# Side-chain swaps in a nanobody against a PqqD family protein

The target is a PqqD family protein from Nocardiopsaceae.

Target sequence: MVKLKSTVKISANEEGALLLDTKRGTYWHLNAVGIRLAEALDVERSVDELVLTVTTDFDVPPDVARRDVRKLLRDMKKARLVEGRIA

Starting nanobody, numbered sequentially along the chain: QVQLVESGGGLVQAGGSLRLSCAASESTSRILALGWFRQAPGPEREFVATIVSFDGATYYRNSVKGRFTISRDNAKNTVYLQMNNMKPEDTAVYYCAAPPPGPYEFGAVDKYWGQGTQVTVSS

Predicted complex (target, then binder):
């Protein structure tokens, strides 16, 4: 189960999207898939729930979605933007 | 690409007020976020406040909530930091910062920075 840290905020508009780490003062860019996943991570989610989100909202095969979800979560954890365990 | 110029720094007594300005060379309505950061003697700039340019949402470091207010005037391409009830620990060089434009893969954003303006709070 994984969740955004409470100090991480989302900003998005027609020009793009950011995560703002208000504790460290860092900005992180996201693409469309990343933003949808970050929005879902306002509560604890499993990898399976996130994969379902991606396959539901985007035309992506489930195996590609799982790989991309796991990669994004590992990158976000390395960046200290999320808490919990990536299963 | 964007140039940021801070102004309004100076010396203020504890409990006093000061307003900083950050003039942007590009439209502030198109910049995703404009933020204020500060650096006291030491290695890192710490986050103070940010305003999301699209919807005007604001976020603050906990130690400045209720004392500092970030705002913007898109007609002037300027963001302000109103600092009230200032304390000696607010002494720092204050920097304005913005992310580069455009859609990206996930990754850390190198910010565009201004040159900084010194703020000194005497006791």
């Amino acid at each position: 189960m994984v969740k955004l840290k409470s100090t991480v905020k989302i900003s998005a508009n027609e020009e793009g999207a950011l995560l703002l780490d208000t504790k460290r003062g860092t900005y992180w860019h996201l693409n469309a898939v990343g933003i949808r996943l970050a929005e879902a991570l306002d509560v604890e989610r499993s990898v399976d729930e996130l994969v379902l989100t991606v396959t539901t909202d985007f035309d992506v095969p489930p195996d590609v979605a799982r790989r991309d979800v796991r990669k994004l979560l590992r990158d976000m954890k390395k960046a200290r933007l999320v808490e919990g365990r990536i299963a | 690409q964007v140039q940021l110029v801070e102004s309004g720094g100076g010396l203020v007594q504890a409990g006093g007020s000061l307003r900083l300005s950050c003039a942007a060379s590009e439209s502030t309505s198109r910049i995703l976020a404009l933020g204020w950061f500060r650096q006291a003697p030491g290695p890192e700039r710490e986050f103070v406040a940010t305003i999301v340019s699209f919807d005007g949402a604001t976020y603050y470091r906990n130690s400045v909530k209720g004392r500092f207010t970030i705002s913007r005037d898109n007609a002037k391409n300027t963001v302000y930091l109103q600092m009230n009830n200032m304390k000696p620990e607010d002494t720092a060089v204050y920097y304005c910062a913005a992310p580069p434009p455009g859609p990206y893969e996930f990754g850390a954003v190198d910010k565009y920075w201004g040159q900084g303006t010194q703020v000194t709070v005497s006791s």

All structures and binding effects described here came from computational prediction, not from experiments at the bench.

## 1. p.Ala33Leu

Relative to the baseline (the best design so far, here the starting nanobody), p.Ala33Leu gave a predicted equivalent binder. The swap put a larger hydrophobic side chain in CDR1. Neither version could be placed reliably on the target, so there were no contacts to compare, and Ala33 stayed.

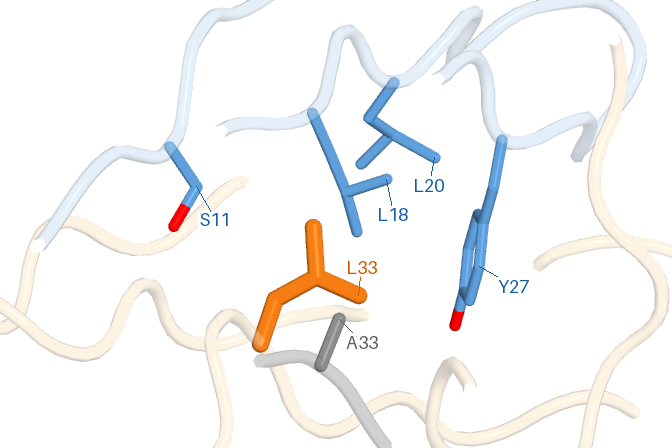
The p.Ala33Leu swap near target Ser11, Leu18, Leu20 and Tyr27, with the old side chain in gray, the new one in orange and target residues in blue. Each close-up shows one of several predicted models, with close polar atoms joined by dashes; a bond that most other predictions lack is treated as absent in the text.

## 2. p.Tyr104Met

The p.Tyr104Met swap had essentially no effect on predicted binding. It replaced an aromatic ring in CDR3 with a flexible, sulfur-containing chain. The nanobody's placement remained uncertain, so the result said little about what this position preferred. Tyr104 was retained.

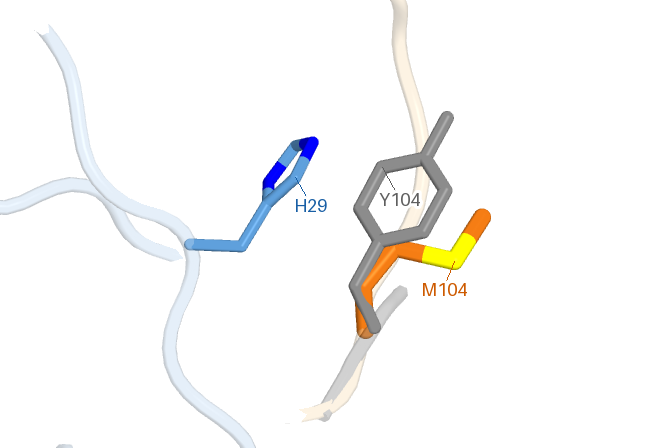
Close-up of p.Tyr104Met with target His29.

## 3. p.Pro100Tyr

The binder with p.Pro100Tyr was a stronger predicted hit than the baseline, and replaced it. The nanobody now had a defined position on the target, yet Tyr100, in CDR3, made no consistent contact there. Contacts therefore did not explain the gain. Proline restricts the backbone, so removing it may have let the loop settle differently.

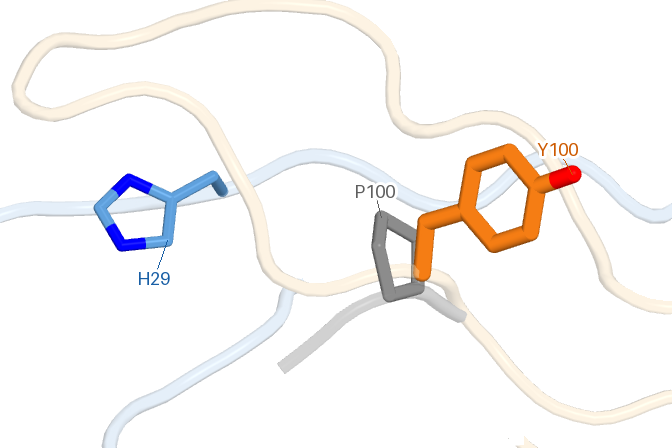
Close-up of p.Pro100Tyr with target His29.

## 4. p.Leu32Ser/p.Thr50Met/p.Ser53Leu

With p.Leu32Ser/p.Thr50Met/p.Ser53Leu, predicted engagement with the target faded sharply, and the variant was dropped.

In the baseline, CDR1 Leu32 had rested against target Ala12, Asn13, Gly16, Ala17 and Leu18, with a backbone hydrogen bond to Ser11. In CDR2, Thr50 had touched target Leu20, and Ser53 had hydrogen-bonded to target Asn13. The variant had no reliable placement at all. Shrinking a well-surrounded leucine, lengthening a threonine and removing a bonding hydroxyl could each have hurt, and their effects could not be separated.

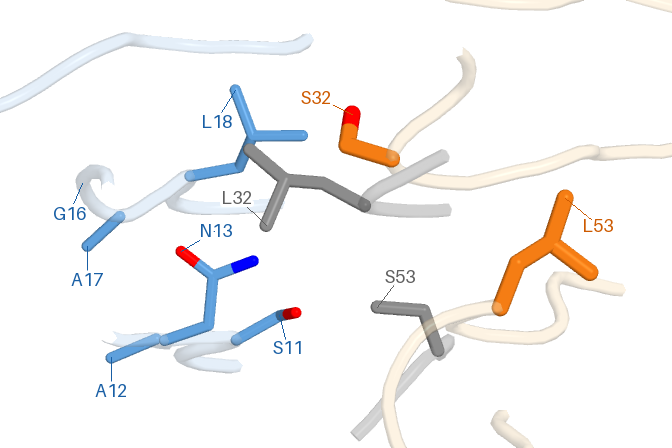
The p.Leu32Ser/p.Ser53Leu swaps with target Ser11, Ala12, Asn13, Gly16, Ala17 and Leu18.

## 5. p.Pro103Ala/p.Glu105Ser/p.Ala108Asn

Compared with the baseline, p.Pro103Ala/p.Glu105Ser/p.Ala108Asn made the nanobody a poorer predicted binder, and was set aside.

All three swaps lay in CDR3. Pro103 and Glu105 had formed backbone hydrogen bonds to target His29, which Pro103 also leaned against, while Ala108 had touched target Trp28. Afterward, the binding arrangement was again uncertain. Backbone bonds depend on loop shape, so side-chain swaps may have disturbed them indirectly, though no single swap could be blamed.

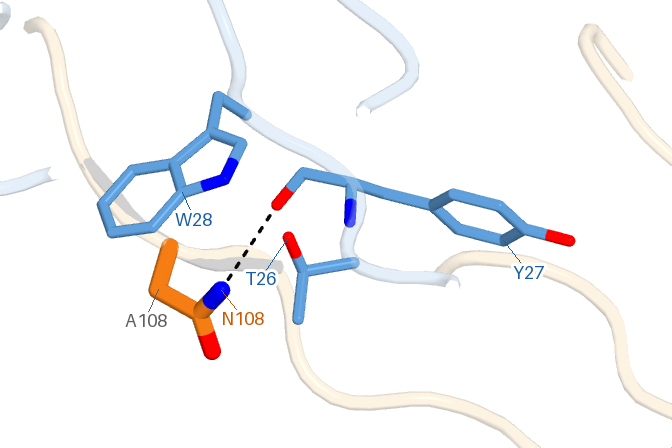
Close-up of p.Ala108Asn with target Thr26, Tyr27 and Trp28.

## 6. p.Tyr59Glu

The p.Tyr59Glu swap left predicted binding about the same. CDR2 Tyr59 had lain against target Lys9 and Thr22. Glutamate kept both contacts and added a salt bridge to Lys9. Exposed charges are already well solvated by water, so pairing them may have done no more than offset the loss of the ring. The baseline kept Tyr59.

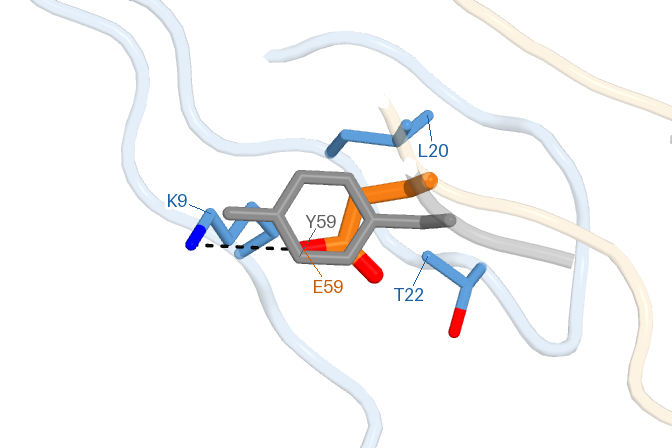
Close-up of p.Tyr59Glu with target Lys9, Leu20 and Thr22.

## 7. p.Ala108Glu

The binder carrying p.Ala108Glu was a far stronger predicted hit and became the baseline.

In CDR3, Ala108 had reached only target Trp28, whereas the longer glutamate lay against both Thr26 and Trp28. Elsewhere, binder Thr50 lost its contact with target Leu20. No salt bridge appeared for Glu108. Its methylene groups plausibly covered more of the target strand while leaving the charged tip in water, although that alone may not account for so large a gain.

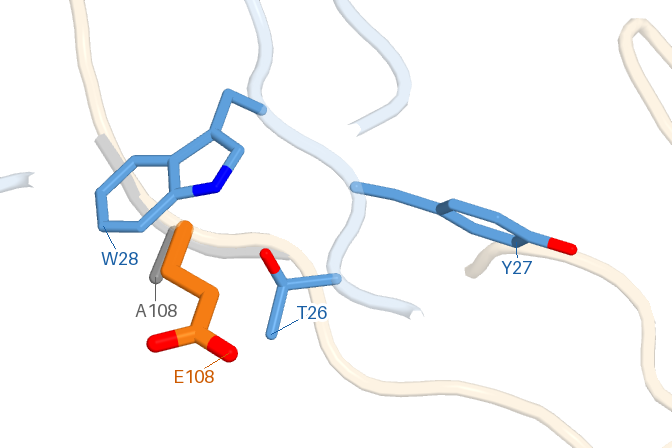
Close-up of p.Ala108Glu with target Thr26, Tyr27 and Trp28.

## 8. p.Tyr104Arg

With p.Tyr104Arg, modelled engagement remained about steady. Tyrosine at this CDR3 position had only grazed target Asn31, and arginine did the same. A side chain so marginal to the interface could apparently gain a positive charge with little consequence. Tyr104 stayed.

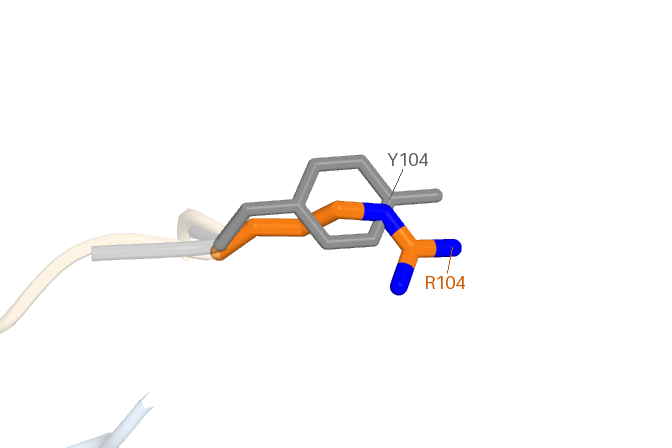
Close-up of p.Tyr104Arg, with no target residue near enough to draw.

## 9. p.Ser53Pro/p.Gly102Ser/p.Gly107Arg

Relative to the baseline, p.Ser53Pro/p.Gly102Ser/p.Gly107Arg produced a much poorer predicted binder and was discarded.

Proline at CDR2 position 53 lost serine's hydrogen bond to target Asn13. In CDR3, Ser102 touched target His29 and formed a backbone hydrogen bond to it, where glycine had only brushed past. Arg107 preserved glycine's backbone-to-backbone bond with His29. Binder Val109 traded target Trp28 for Leu18, and binder Ala33 picked up target Tyr27.

The new contacts did not rescue the variant. The lost Asn13 bond could have been responsible, as could strain from adding a proline and replacing two flexible glycines.

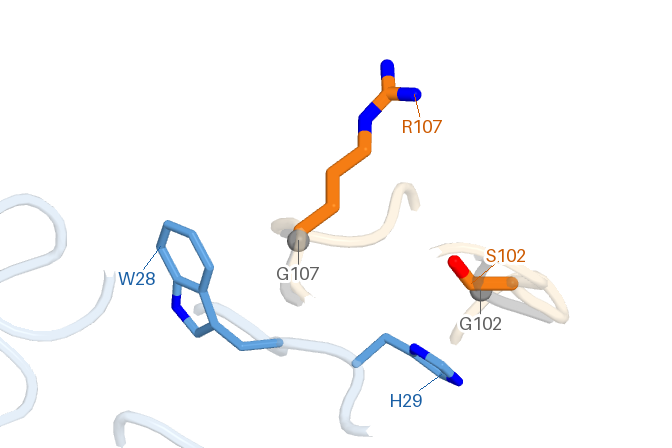
The p.Gly102Ser/p.Gly107Arg swaps with target Trp28 and His29.

## 10. p.Val52Ile

The p.Val52Ile swap made no appreciable difference to predicted binding. Both residues at this CDR2 position sat against target Ser11 and Leu20. Isoleucine is branched like valine and one carbon larger; the site seemed to have room for that carbon but offered it no new partner. Val52 was kept.

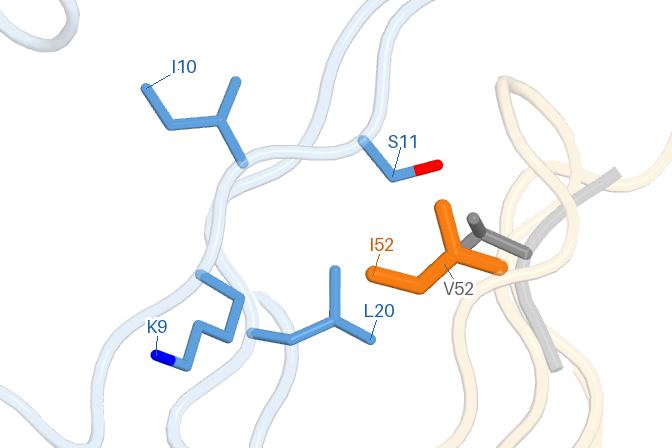
Close-up of p.Val52Ile with target Lys9, Ile10, Ser11 and Leu20.

## 11. p.Phe106Asn

The binder with p.Phe106Asn was a weaker predicted hit than the baseline and was not kept.

CDR3 Phe106 had nestled in a largely hydrophobic pocket formed by target Trp28, Leu30 and Leu81 together with the helical residues Leu72, Asp75, Met76 and Ala79. Asparagine retained only Leu30 and Leu72, while gaining hydrogen bonds to target Asn31, including its backbone.

The effects spread. Binder Thr50 gained target Leu20 and a hydrogen bond to Tyr27, and binder Tyr59 bonded to the backbone of target Ile10. In CDR1, Arg30 lost its salt bridge to target Glu15, and Leu32 lost its links to target Ser11 and Ala12. The new polar bonds apparently could not make up for burying an aromatic ring.

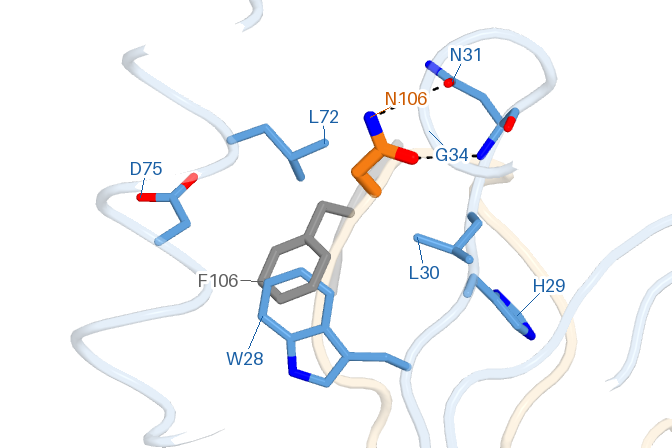
Close-up of p.Phe106Asn with target Trp28, His29, Leu30, Asn31, Gly34, Leu72 and Asp75.

## 12. p.Tyr100His

Predicted engagement held roughly steady with p.Tyr100His. Neither ring made a lasting target contact from this CDR3 position, which may explain why they were interchangeable. Binder Thr50 regained target Leu20, and binder Arg30 lost its salt bridge to target Glu15, with no clear net effect. Tyr100 remained in the baseline.

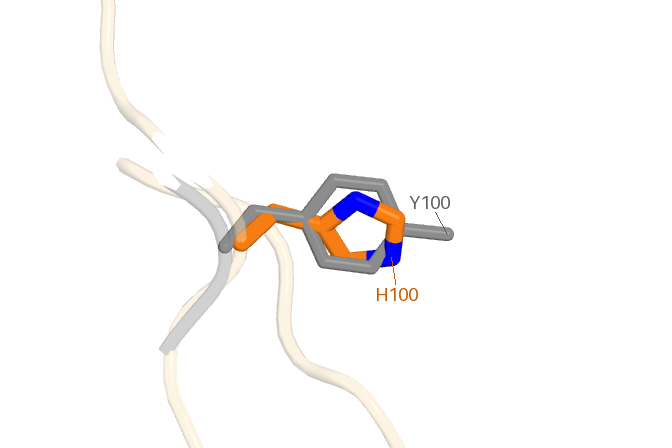
Close-up of p.Tyr100His, with no target residue near enough to draw.

## 13. p.Glu108Leu

Against the baseline, p.Glu108Leu made the nanobody a poorer predicted binder, so Glu108 stayed. Leucine touched the same target residues, Thr26 and Trp28, and binder Ala33 even gained target Tyr27. The contacts thus did not explain the decline. Reaching Thr26 was evidently not enough, and a partly exposed site may have suited glutamate's polar tip better than a branched hydrophobic one.

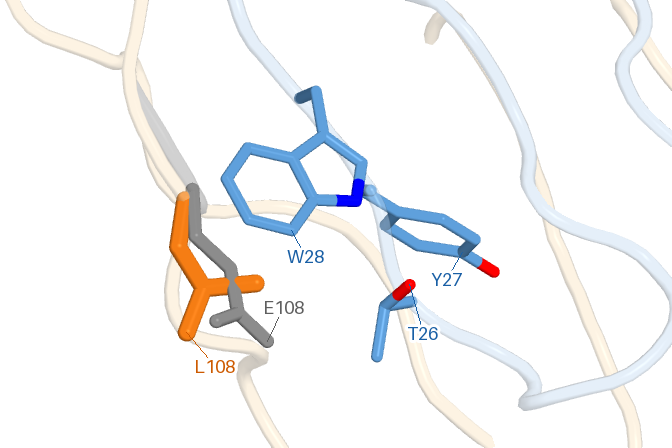
Close-up of p.Glu108Leu with target Thr26, Tyr27 and Trp28.

## 14. p.Pro99Ala/p.Pro101Ala/p.Lys111Leu

The p.Pro99Ala/p.Pro101Ala/p.Lys111Leu combination improved predicted binding, and all three CDR3 swaps were carried forward.

Ala99 kept proline's contact with target Tyr27 but lost Leu18. Position 101 had no persistent contact before or after. Leu111 stayed against target Tyr27, giving up lysine's hydrogen bond to the backbone of target Gly25. Binder Ala33 and framework Phe37 also came to touch Tyr27, and framework Phe47 met target Leu20. Meanwhile, binder Arg30 lost its salt bridge to target Glu15, and binder Leu32 lost its links to target Ser11 and Ala12.

A less rigid loop and a more nonpolar surround for target Tyr27 may have seated the nanobody better, but the credit belonged to the set as a whole.

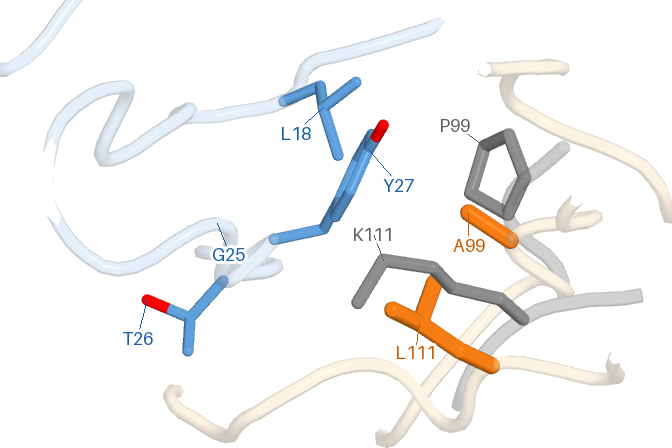
The p.Pro99Ala/p.Lys111Leu swaps with target Leu18, Gly25, Thr26 and Tyr27.

## 15. p.Phe54Tyr/p.Tyr59Trp/p.Pro103Asp

The binder with p.Phe54Tyr/p.Tyr59Trp/p.Pro103Asp was a far weaker predicted hit than the baseline, which stood.

CDR2 Phe54 had covered target Ser11, Ala12, Asn13, Gly16, Ala17 and Leu18, with a backbone hydrogen bond to Asn13. Tyrosine touched only the first three and bonded instead to the backbone of Ser11 and Ala12. Nearby, Trp59 lay against target Lys9, Ile10, Ser11 and Leu20 but lacked Tyr59's hydrogen bonds to Ile10 and Ser11. In CDR3, Asp103 lost proline's backbone bond to target His29.

Binder Glu105 gained target Asn31, while binder Ala33 and Val52 lost target Tyr27 and Leu18, respectively. The added hydroxyl may have pulled the ring at position 54 out of its niche, but the other swaps could also have caused the drop.

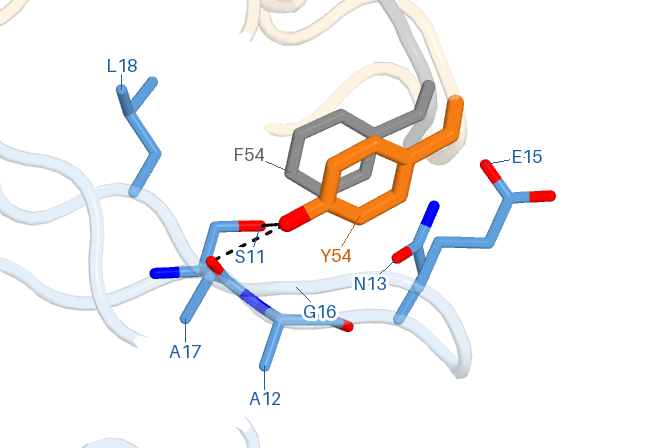
Close-up of p.Phe54Tyr with target Ser11, Ala12, Asn13, Glu15, Gly16, Ala17 and Leu18.

## 16. p.Glu108Pro

With p.Glu108Pro, predicted engagement faded sharply, and Glu108 was retained. Proline still touched target Trp28 but no longer reached Thr26. This stretch of CDR3 ran alongside a target strand, so proline's constrained backbone and missing amide hydrogen may have added to the cost of the lost contact.

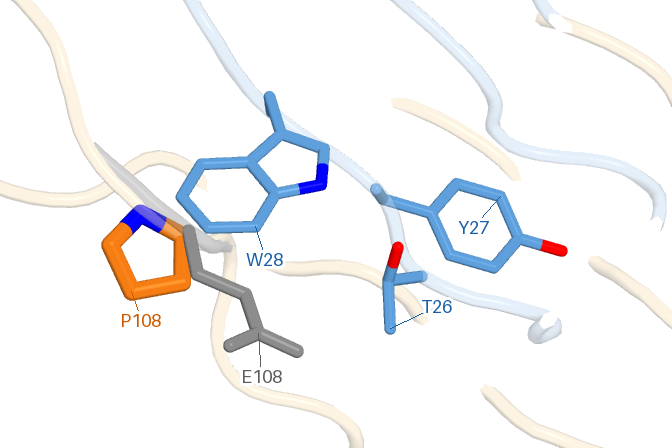
Close-up of p.Glu108Pro with target Thr26, Tyr27 and Trp28.

## 17. p.Tyr100Pro

Relative to the baseline, p.Tyr100Pro gave a better predicted binder and was adopted.

Tyr100 had made no stable contact, and the restored proline only skimmed target His29. The main changes lay elsewhere. Binder Arg30 hydrogen-bonded to the backbone of target Glu15, and binder Tyr104 settled against target Asn31 and bonded to the backbone of target Ala32. Binder Val52 lost target Leu18.

This reversed the swap in variant 3, yet both directions helped in their own settings. Pro100 had originally sat between two other prolines. With those now alanines and Glu108 in place, one proline may have supplied useful stiffness.

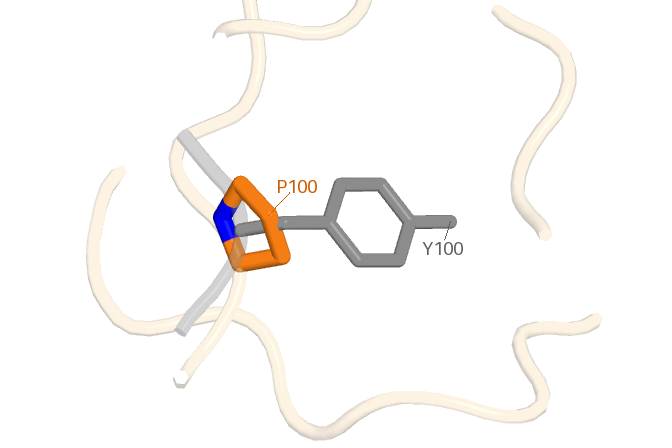
Close-up of p.Tyr100Pro, with no target residue near enough to draw.

## What the predictions favored

Variant 17 was the best design overall. It differed from the start by p.Pro99Ala/p.Pro101Ala/p.Ala108Glu/p.Lys111Leu, had a confidently modelled interface and was predicted to bind far better.

Final sequence: QVQLVESGGGLVQAGGSLRLSCAASESTSRILALGWFRQAPGPEREFVATIVSFDGATYYRNSVKGRFTISRDNAKNTVYLQMNNMKPEDTAVYYCAAAPAGPYEFGEVDLYWGQGTQVTVSS

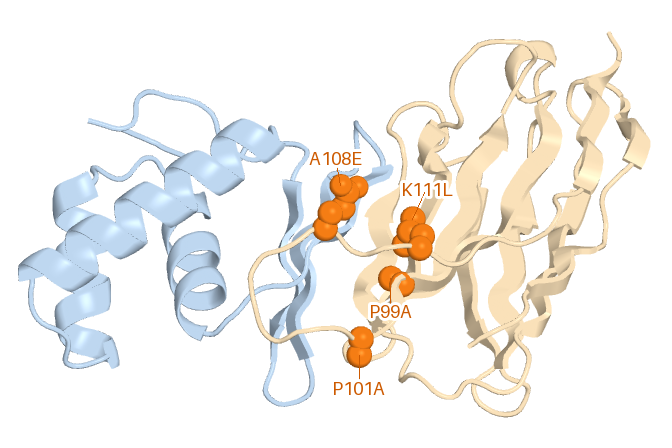
The final complex, with the target in pale blue, the binder in pale orange and the side chains that differ from the start as orange spheres.

The predictions favored a CDR3 running along target residues 26 to 29, with binder Gly107 and Val109 bonded backbone to backbone with His29 and Tyr27. Single swaps gave the clearest support for two side chains. Phenylalanine at 106 filled the target pocket of Trp28, Leu30, Leu72, Asp75, Met76 and Leu81. Glutamate at 108, across target Thr26 and Trp28, outperformed alanine, leucine and proline.

Support for the rest came mainly from contacts and combined swaps. Target Tyr27 was surrounded by nonpolar binder residues, including Ala33, Phe37, Ala99, Val109 and Leu111, and hydrogen-bonded to binder Thr50. Binder Phe54 covered the target turn around Asn13, while binder Leu32 and Phe47 met target Leu18 and Leu20, respectively. Asp55 and Tyr59 supplied hydrogen bonds to target Ser11. Binder positions 52, 59 and 104 each tolerated at least one alternative when tested alone, and the preference at 100 depended on the rest of the design.

The predictions argued against a small polar residue at 106 and against leucine or proline at 108. They also counseled caution with combined swaps involving Leu32, Ser53, Phe54, Pro103 or the CDR3 glycines, and against assuming that an added hydrogen bond or salt bridge makes a better design.